The target is a PEP-utilizing enzyme from Proteus, possibly a single domain of it.

Target sequence: MPNSINTNEHQLKGLAGSAGIIEGEVYLVHGPENFAEFPQNAILVARTTNPAWTALFYRASGIITESGGPLSHGAVTARELGLPAIMGVRNVLNILKNGQRVKVDGQKGVIEILS

Starting nanobody, numbered sequentially along the chain: QVQLVETGGGLVQAGGSLRLSCVASGGVSGINNVGWFRQAPGKERDFVAGIAIRNGATYYQDSVKGRFTISRDNAKNTVYLQMNSLKPEDTAVYYCKAYYLKDPPLGIQSPVWGRGTLVTVSS

Modelled complex:
Amino acid sequence: MPNSINTNEHQLKGLAGSAGIIEGEVYLVHGPENFAEFPQNAILVARTTNPAWTALFYRASGIITESGGPLSHGAVTARELGLPAIMGVRNVLNILKNGQRVKVDGQKGVIEILS
Amino acid sequence: QVQLVETGGGLVQAGGSLRLSCVASGGVSGINNVGWFRQAPGKERDFVAGIAIRNGATYYQDSVKGRFTISRDNAKNTVYLQMNSLKPEDTAVYYCKAYYLKDPPLGIQSPVWGRGTLVTVSS
Repeated sequence: MPNSINTNEHQLKGLAGSAGIIEGEVYLVHGPENFAEFPQNAILVARTTNPAWTALFYRASGIITESGGPLSHGAVTARELGLPAIMGVRNVLNILKNGQRVKVDGQKGVIEILS
Repeated sequence: QVQLVETGGGLVQAGGSLRLSCVASGGVSGINNVGWFRQAPGKERDFVAGIAIRNGATYYQDSVKGRFTISRDNAKNTVYLQMNSLKPEDTAVYYCKAYYLKDPPLGIQSPVWGRGTLVTVSS
């Protein structure tokens, strides 16, 4: 569905941010208070990002955001670091939970929930 | 393809300084960012500092901000970490990591790690 971010209960869609395919565990970051406990190699899930968050990108294996598009800070930074990224996944912070495993396809803009 | 070699580690007294170097060789043209990480005994590797090769933008973990400076010399394919005001808690093996700009589906360029250089800060 062209205007829906959820095509079924195991798959989410957004806008392609940075190509690549990665599986990893979700970690939700709502703000700086979550930076210290962000796990190495986790999939970073946030509403948006800005330059103050770039240090987390070095630790992340993939990026998912609720807002933004291909020219957003999150997408540009992900491409700079070679990280798969999907932008604009509506309501993703309420759909995904810490510790869930997902497969991120940054070129297709598809998130597959694996567990 | 690309190889990273860290040098400059050693034993230094608290308050002292060291400069680490990360020299890249091989397929260097695709490297777009370099990060320094460290692994203290019994801990996981932790991010220290990063630099964007093209525009020079730098990023630091809070615990080292103001004491450590990451820099680059693109002509020498080298990234440096100047470590000042060293503390015993900075003792770790320091690794550099090269990040590649994402490229077409044939891009099998996973991030590449160096072998590490030991820094020991004595009290």

All structures, and all verdicts on whether binding rises, falls or holds, are computed rather than measured.

## Step 1: CDR1 and CDR3

What does N32A+Y99I do to the starting nanobody?

The pair is predicted to destabilize the complex severely. Originally, binder Asn32 and Tyr99 hydrogen-bond to the backbone of target Glu80 and Tyr58, respectively, and Tyr99 also rests against Tyr58 and Leu81. Neither new side chain can make such bonds, a possible cause, but the variant cannot be placed reliably on the target. The starting design remains the current lead.

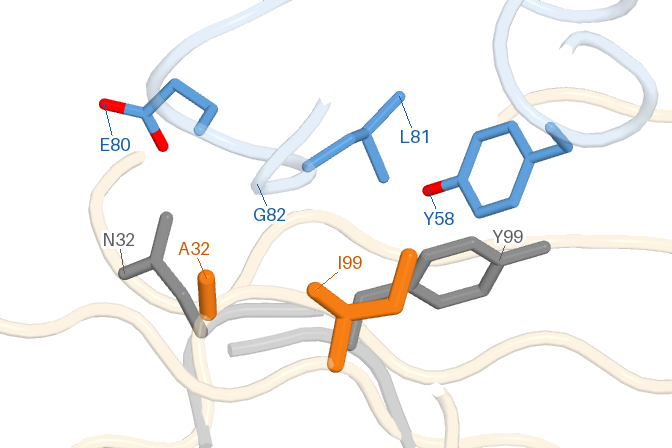
Y99I+N32A on the earlier pose, with old side chains gray, new ones orange, and target Tyr58, Glu80, Leu81 and Gly82 blue. Dashes in these pictures mark polar contacts in a single prediction; the description keeps to bonds found in a majority of the models.

## Step 2: Two tyrosines

How does Y59E+Y99R, placing charges in CDR2 and CDR3, fare?

The modelled interface improves, and this becomes the current lead. Binder Glu59 keeps the tyrosine's contact with target Thr54 but trades Tyr58 for Ala55. Binder Arg99 bonds to the backbone of target Ala60 instead of Tyr58 and lies against Leu83. The nanobody also shifts, rearranging other contacts, so neither change can take sole credit.

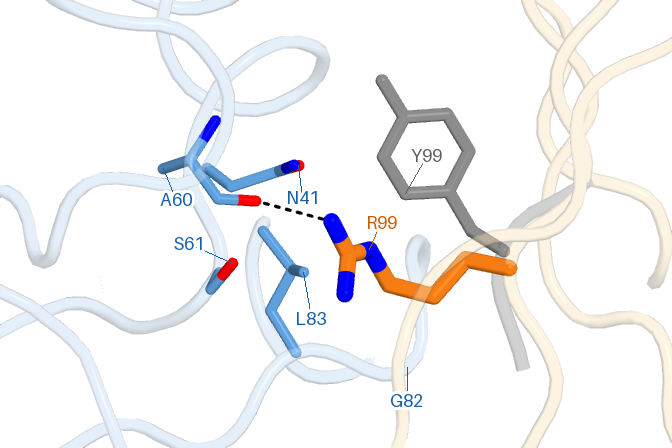
Y99R near target Ala60, Ser61 and Leu83, with the old binder laid onto the new pose.

## Step 3: Position 52

What follows when A52K lengthens a CDR2 side chain?

It is predicted to weaken binding. Binder Ala52 bonds through its backbone to target Tyr58, whereas lysine leans on Glu80 and Leu81. Despite some new contacts, the bonds from binder Arg54 to target Arg79 and binder Lys97 to target Gln40 disappear, suggesting that the bulk unsettles its surroundings. Alanine stays.

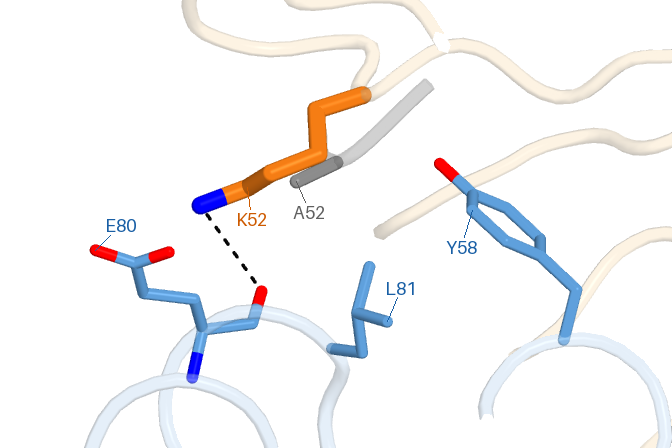
A52K beside target Tyr58, Glu80 and Leu81.

## Step 4: Two threonines

Does G50T+K97T, in CDR2 and CDR3, alter binding?

It is expected to hurt badly and is dropped. In the current lead, Gly50 only grazes target Tyr58, while Lys97 hydrogen-bonds to target Gln40, Asn41 and the Tyr58 backbone. No dependable binding arrangement emerges for the variant. Threonine may be too bulky at the first site, too short at the second, or both.

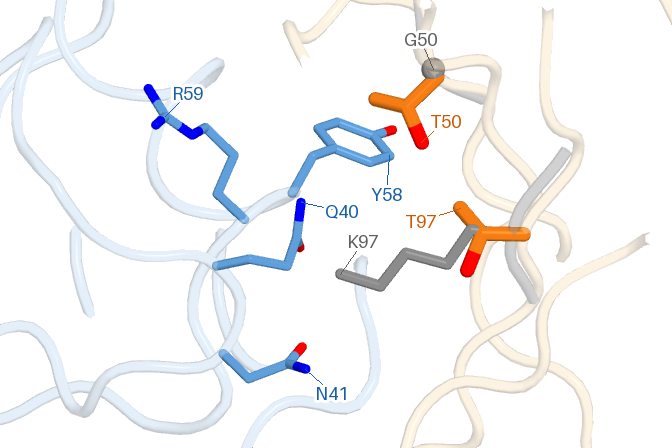
K97T+G50T on the earlier pose, with target Gln40, Asn41, Tyr58 and Arg59.

## Step 5: Position 51

What is the effect of I51N, which makes a hydrophobic CDR2 residue polar?

The modelled interface deteriorates, so isoleucine stays. Either residue makes the same backbone hydrogen bond to target Tyr58, leaving the result unexplained locally. Binder Lys97 does lose its bond to target Gln40, which may point to an indirect effect.

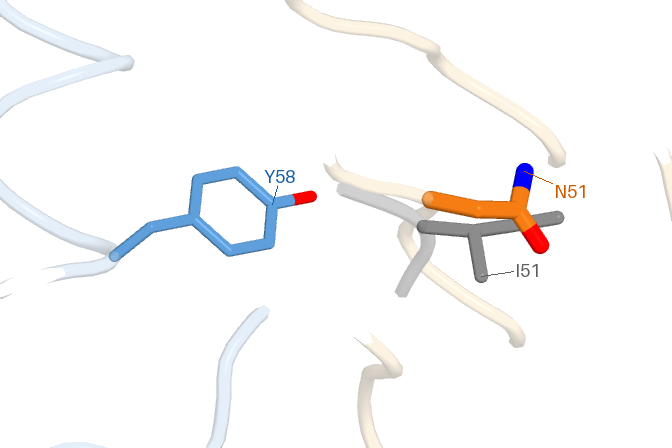
I51N next to target Tyr58.

## Step 6: Position 55

How does the complex respond to N55D in CDR2?

The change is predicted to impair binding greatly and is discarded. Binder Asn55 hydrogen-bonds to target Glu80. Aspartate has nearly the same shape, but puts a negative charge beside that glutamate, so repulsion is the likely cause.

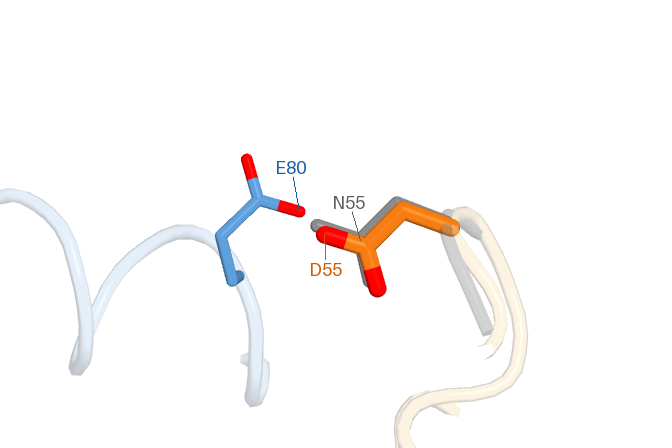
N55D next to target Glu80.

## Step 7: Position 97

What happens with K97N alone in CDR3?

The modelled interface deteriorates sharply, and lysine is retained. Its bonds to target Gln40, Asn41 and the Tyr58 backbone vanish, and asparagine finds no lasting partner. Polarity alone seems insufficient: the site probably needs lysine's reach and charged tip, which also fits step 4.

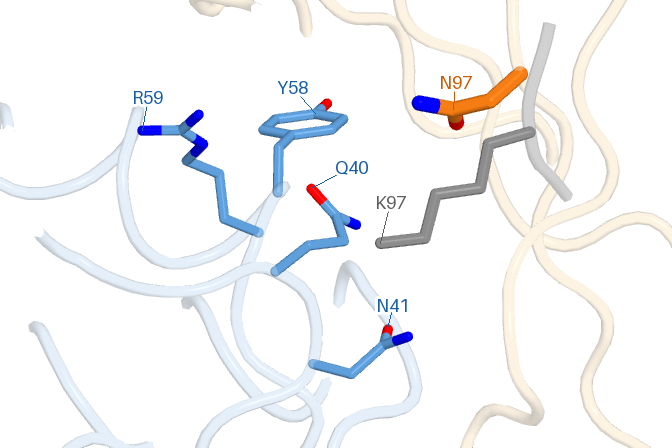
K97N with target Gln40, Asn41, Tyr58 and Arg59.

## Step 8: Positions 32 and 59

How does N32Q+E59M, in CDR1 and CDR2, compare with the current lead?

It is predicted to weaken binding and is set aside. Binder residue 32 still meets target Gly82, and residue 59 still meets Thr54 and Ala55, so these contacts offer no explanation. Elsewhere, binder Arg54 loses its bond to the target Arg79 backbone, which may contribute.

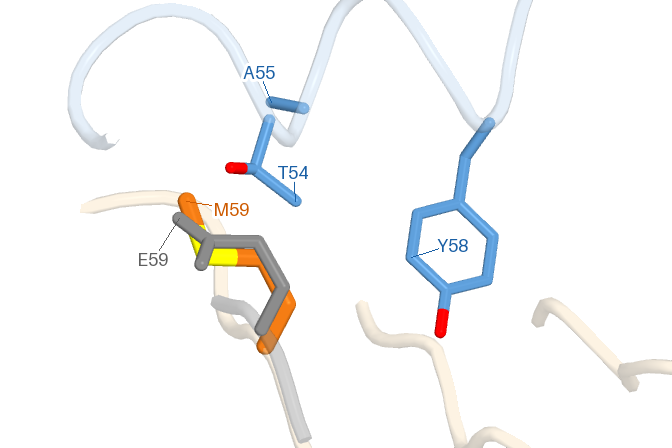
E59M beside target Thr54, Ala55 and Tyr58.

## Step 9: Within CDR2

What comes of combining R54Q+A57Y?

Together they are predicted to destabilize the complex markedly, and neither is kept. Binder Arg54 bonds to the target Arg79 backbone, but glutamine holds no steady contact. Binder Tyr57, though much larger than alanine, still only skims the target. The nanobody shifts and its Lys97 releases target Gln40; either change could be responsible.

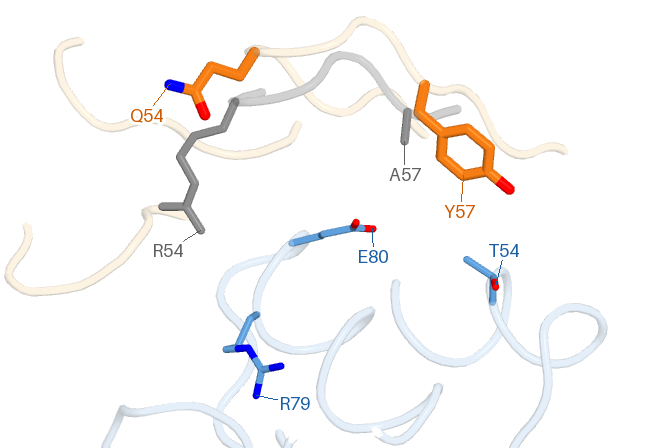
A57Y+R54Q with target Thr54, Arg79 and Glu80.

## Step 10: Position 109

What does Q109I, a polar-to-hydrophobic change in CDR3, do?

It is predicted to strengthen binding and joins the current lead. Glutamine merely brushes target Ile21 and Ile22. Isoleucine settles against target Pro84, while its backbone hydrogen-bonds to that of Ile21. A branched, nonpolar residue that favors extended backbones plausibly suits both the proline and the neighboring target strand.

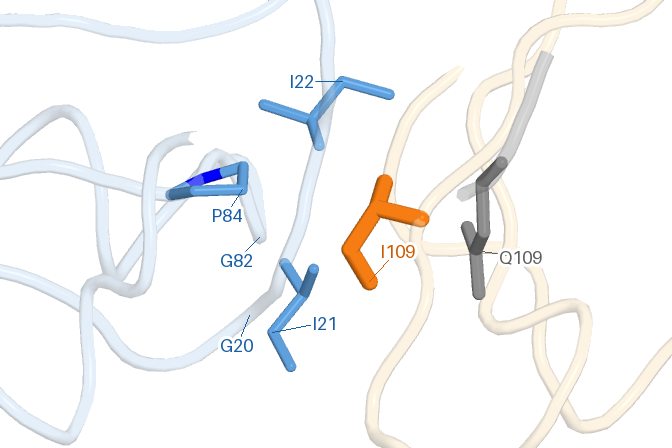
Q109I among target Gly20, Ile21, Ile22 and Pro84.

## Step 11: Positions 51 and 97

Where does I51A+K97S, shortening side chains in CDR2 and CDR3, leave the design?

The pair is expected to hurt greatly and is not adopted. Binder residue 51 loses its backbone bond to target Tyr58, and Ser97 keeps none of lysine's bonds. Both positions were sensitive when changed alone, so both may contribute.

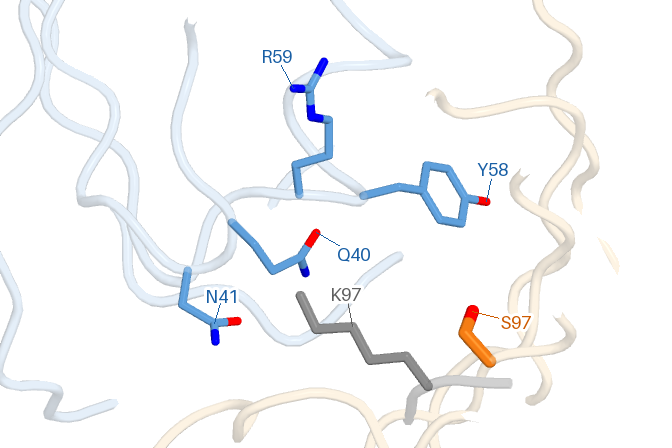
K97S with target Gln40, Asn41, Tyr58 and Arg59.

## Step 12: Positions 33 and 111

What is the outcome of N33A+P111H, in CDR1 and CDR3?

This pair is predicted to stabilize the complex and is carried forward. Binder Ala33 still touches target Leu81 but gives up asparagine's bond to that backbone and its contact with Tyr58. Binder His111 meets target Ser61, whereas proline met Asn41.

Although binder Asn55 loses its bond to target Glu80, binder Lys97 gains one to the target backbone at Arg59, and Arg99 gains bonds at Phe57 and Leu81. Better seating of these basic side chains may explain the gain, but neither change is tested alone.

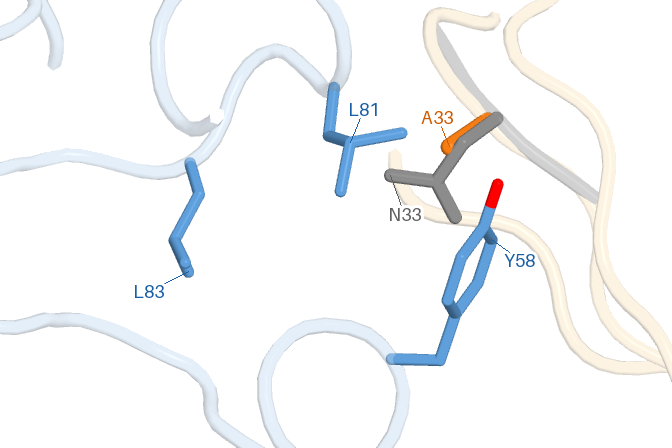
N33A beside target Tyr58, Leu81 and Leu83.

## Step 13: Positions 50 and 106

How does G50N+L106I, in CDR2 and CDR3, turn out?

It is predicted to impair binding severely and is dropped. Binder Gly50 and Leu106 only lightly touch target Tyr58 and Ile21, respectively, and the variant yields no trustworthy placement. Together with step 4, this hints that position 50 lacks room for a side chain, though neither step isolates it.

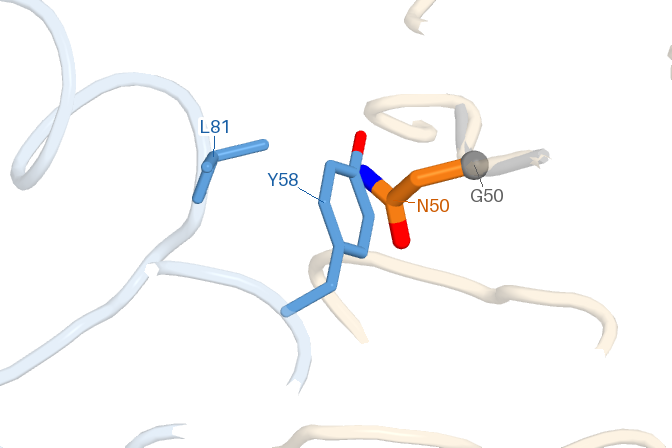
G50N on the earlier pose, with target Tyr58 and Leu81.

## Step 14: Positions 59 and 107

Does E59S+G107L, in CDR2 and CDR3, shift the balance?

Predicted binding is essentially unchanged, and the current lead stands. Binder Ser59 largely loses glutamate's contacts with target Thr54 and Ala55. Binder Leu107 adds contact with target Gln107 and preserves glycine's backbone bond to Ile21. The gains and losses may cancel, or each may matter little.

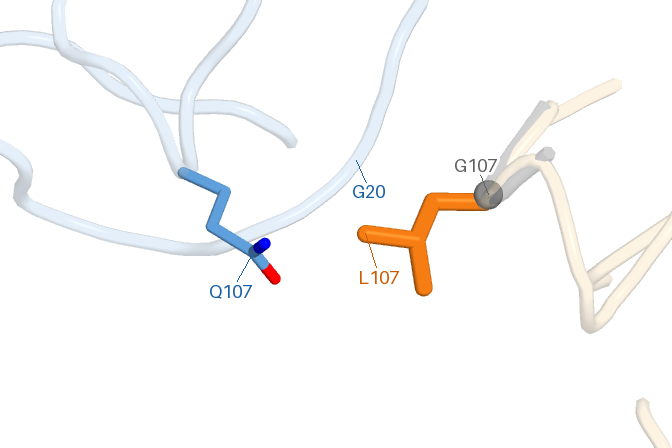
G107L near target Gly20 and Gln107.

## Step 15: Positions 57 and 108

What does A57N+I108G, in CDR2 and CDR3, bring?

The modelled interface is about as good as before, and the pair is not kept. Binder Asn57 hydrogen-bonds to target Glu80, which alanine hardly reached, while binder residue 108 only grazes target Ile21 either way. The new bond may merely replace one with water, or a looser CDR3 may offset it.

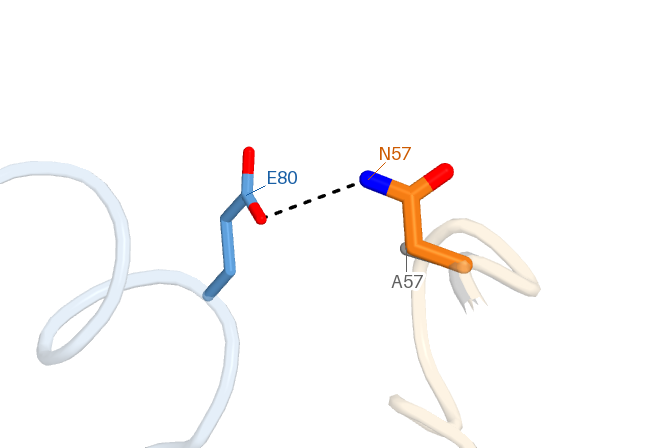
A57N next to target Glu80.

## Step 16: CDR1 and CDR2

How does the design fare with N32A+E59Y?

The pair is expected neither to help nor to hurt, so the current lead stays. Binder Ala32 has less contact with target Gly82 than asparagine does, while Tyr59 meets target Thr54 and Ala55 as glutamate does. This tolerance suggests that position 99 drove steps 1 and 2, although the surrounding sequence now differs.

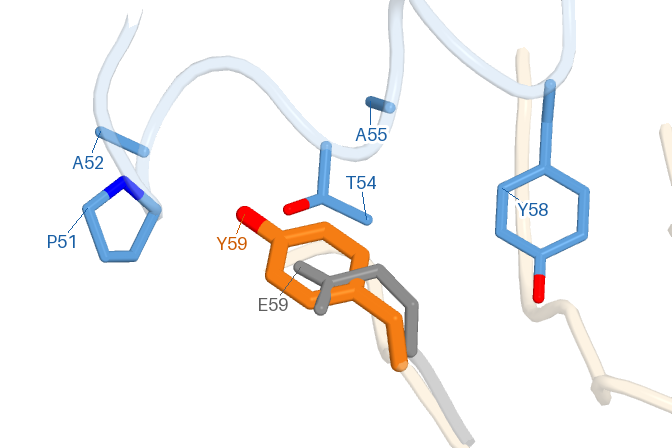
E59Y with target Thr54, Ala55 and Tyr58.

## What the target wants

The best design carries N33A+Y59E+Y99R+Q109I+P111H, a combination predicted to improve binding greatly over the start, with a confidently modelled interface.

Final sequence: QVQLVETGGGLVQAGGSLRLSCVASGGVSGINAVGWFRQAPGKERDFVAGIAIRNGATEYQDSVKGRFTISRDNAKNTVYLQMNSLKPEDTAVYYCKARYLKDPPLGIISHVWGRGTLVTVSS

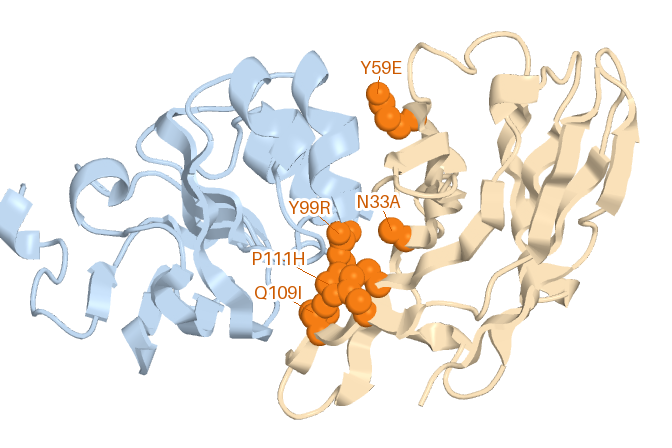
The final complex, with the target pale blue, the binder pale orange and side chains that differ from the start as orange spheres.

The predictions favor long, basic hydrogen-bond donors in CDR3. Binder Lys97 reaches target Gln40, Asn41 and the backbone of Tyr58 and Arg59, while binder Arg99 engages the backbone of Phe57, Ala60 and Leu81. They also favor a hydrophobic residue at binder position 109 against target Ile22 and Pro84, with the binder backbone at 107 and 109 pairing with target Ile21.

Around target Tyr58, the best model keeps the aromatic framework residues Phe37 and Phe47, along with Ile51 of CDR2. A small binder residue at 33 and histidine at 111 are favored as a pair. Binder positions 32 and 59 appear more tolerant, though not of every combination.

The predictions argue against shortening binder Lys97, replacing Ile51, putting lysine at 52, or placing a negative charge at 55 beside target Glu80. Less certainly, they favor leaving binder Gly50 and Arg54 intact.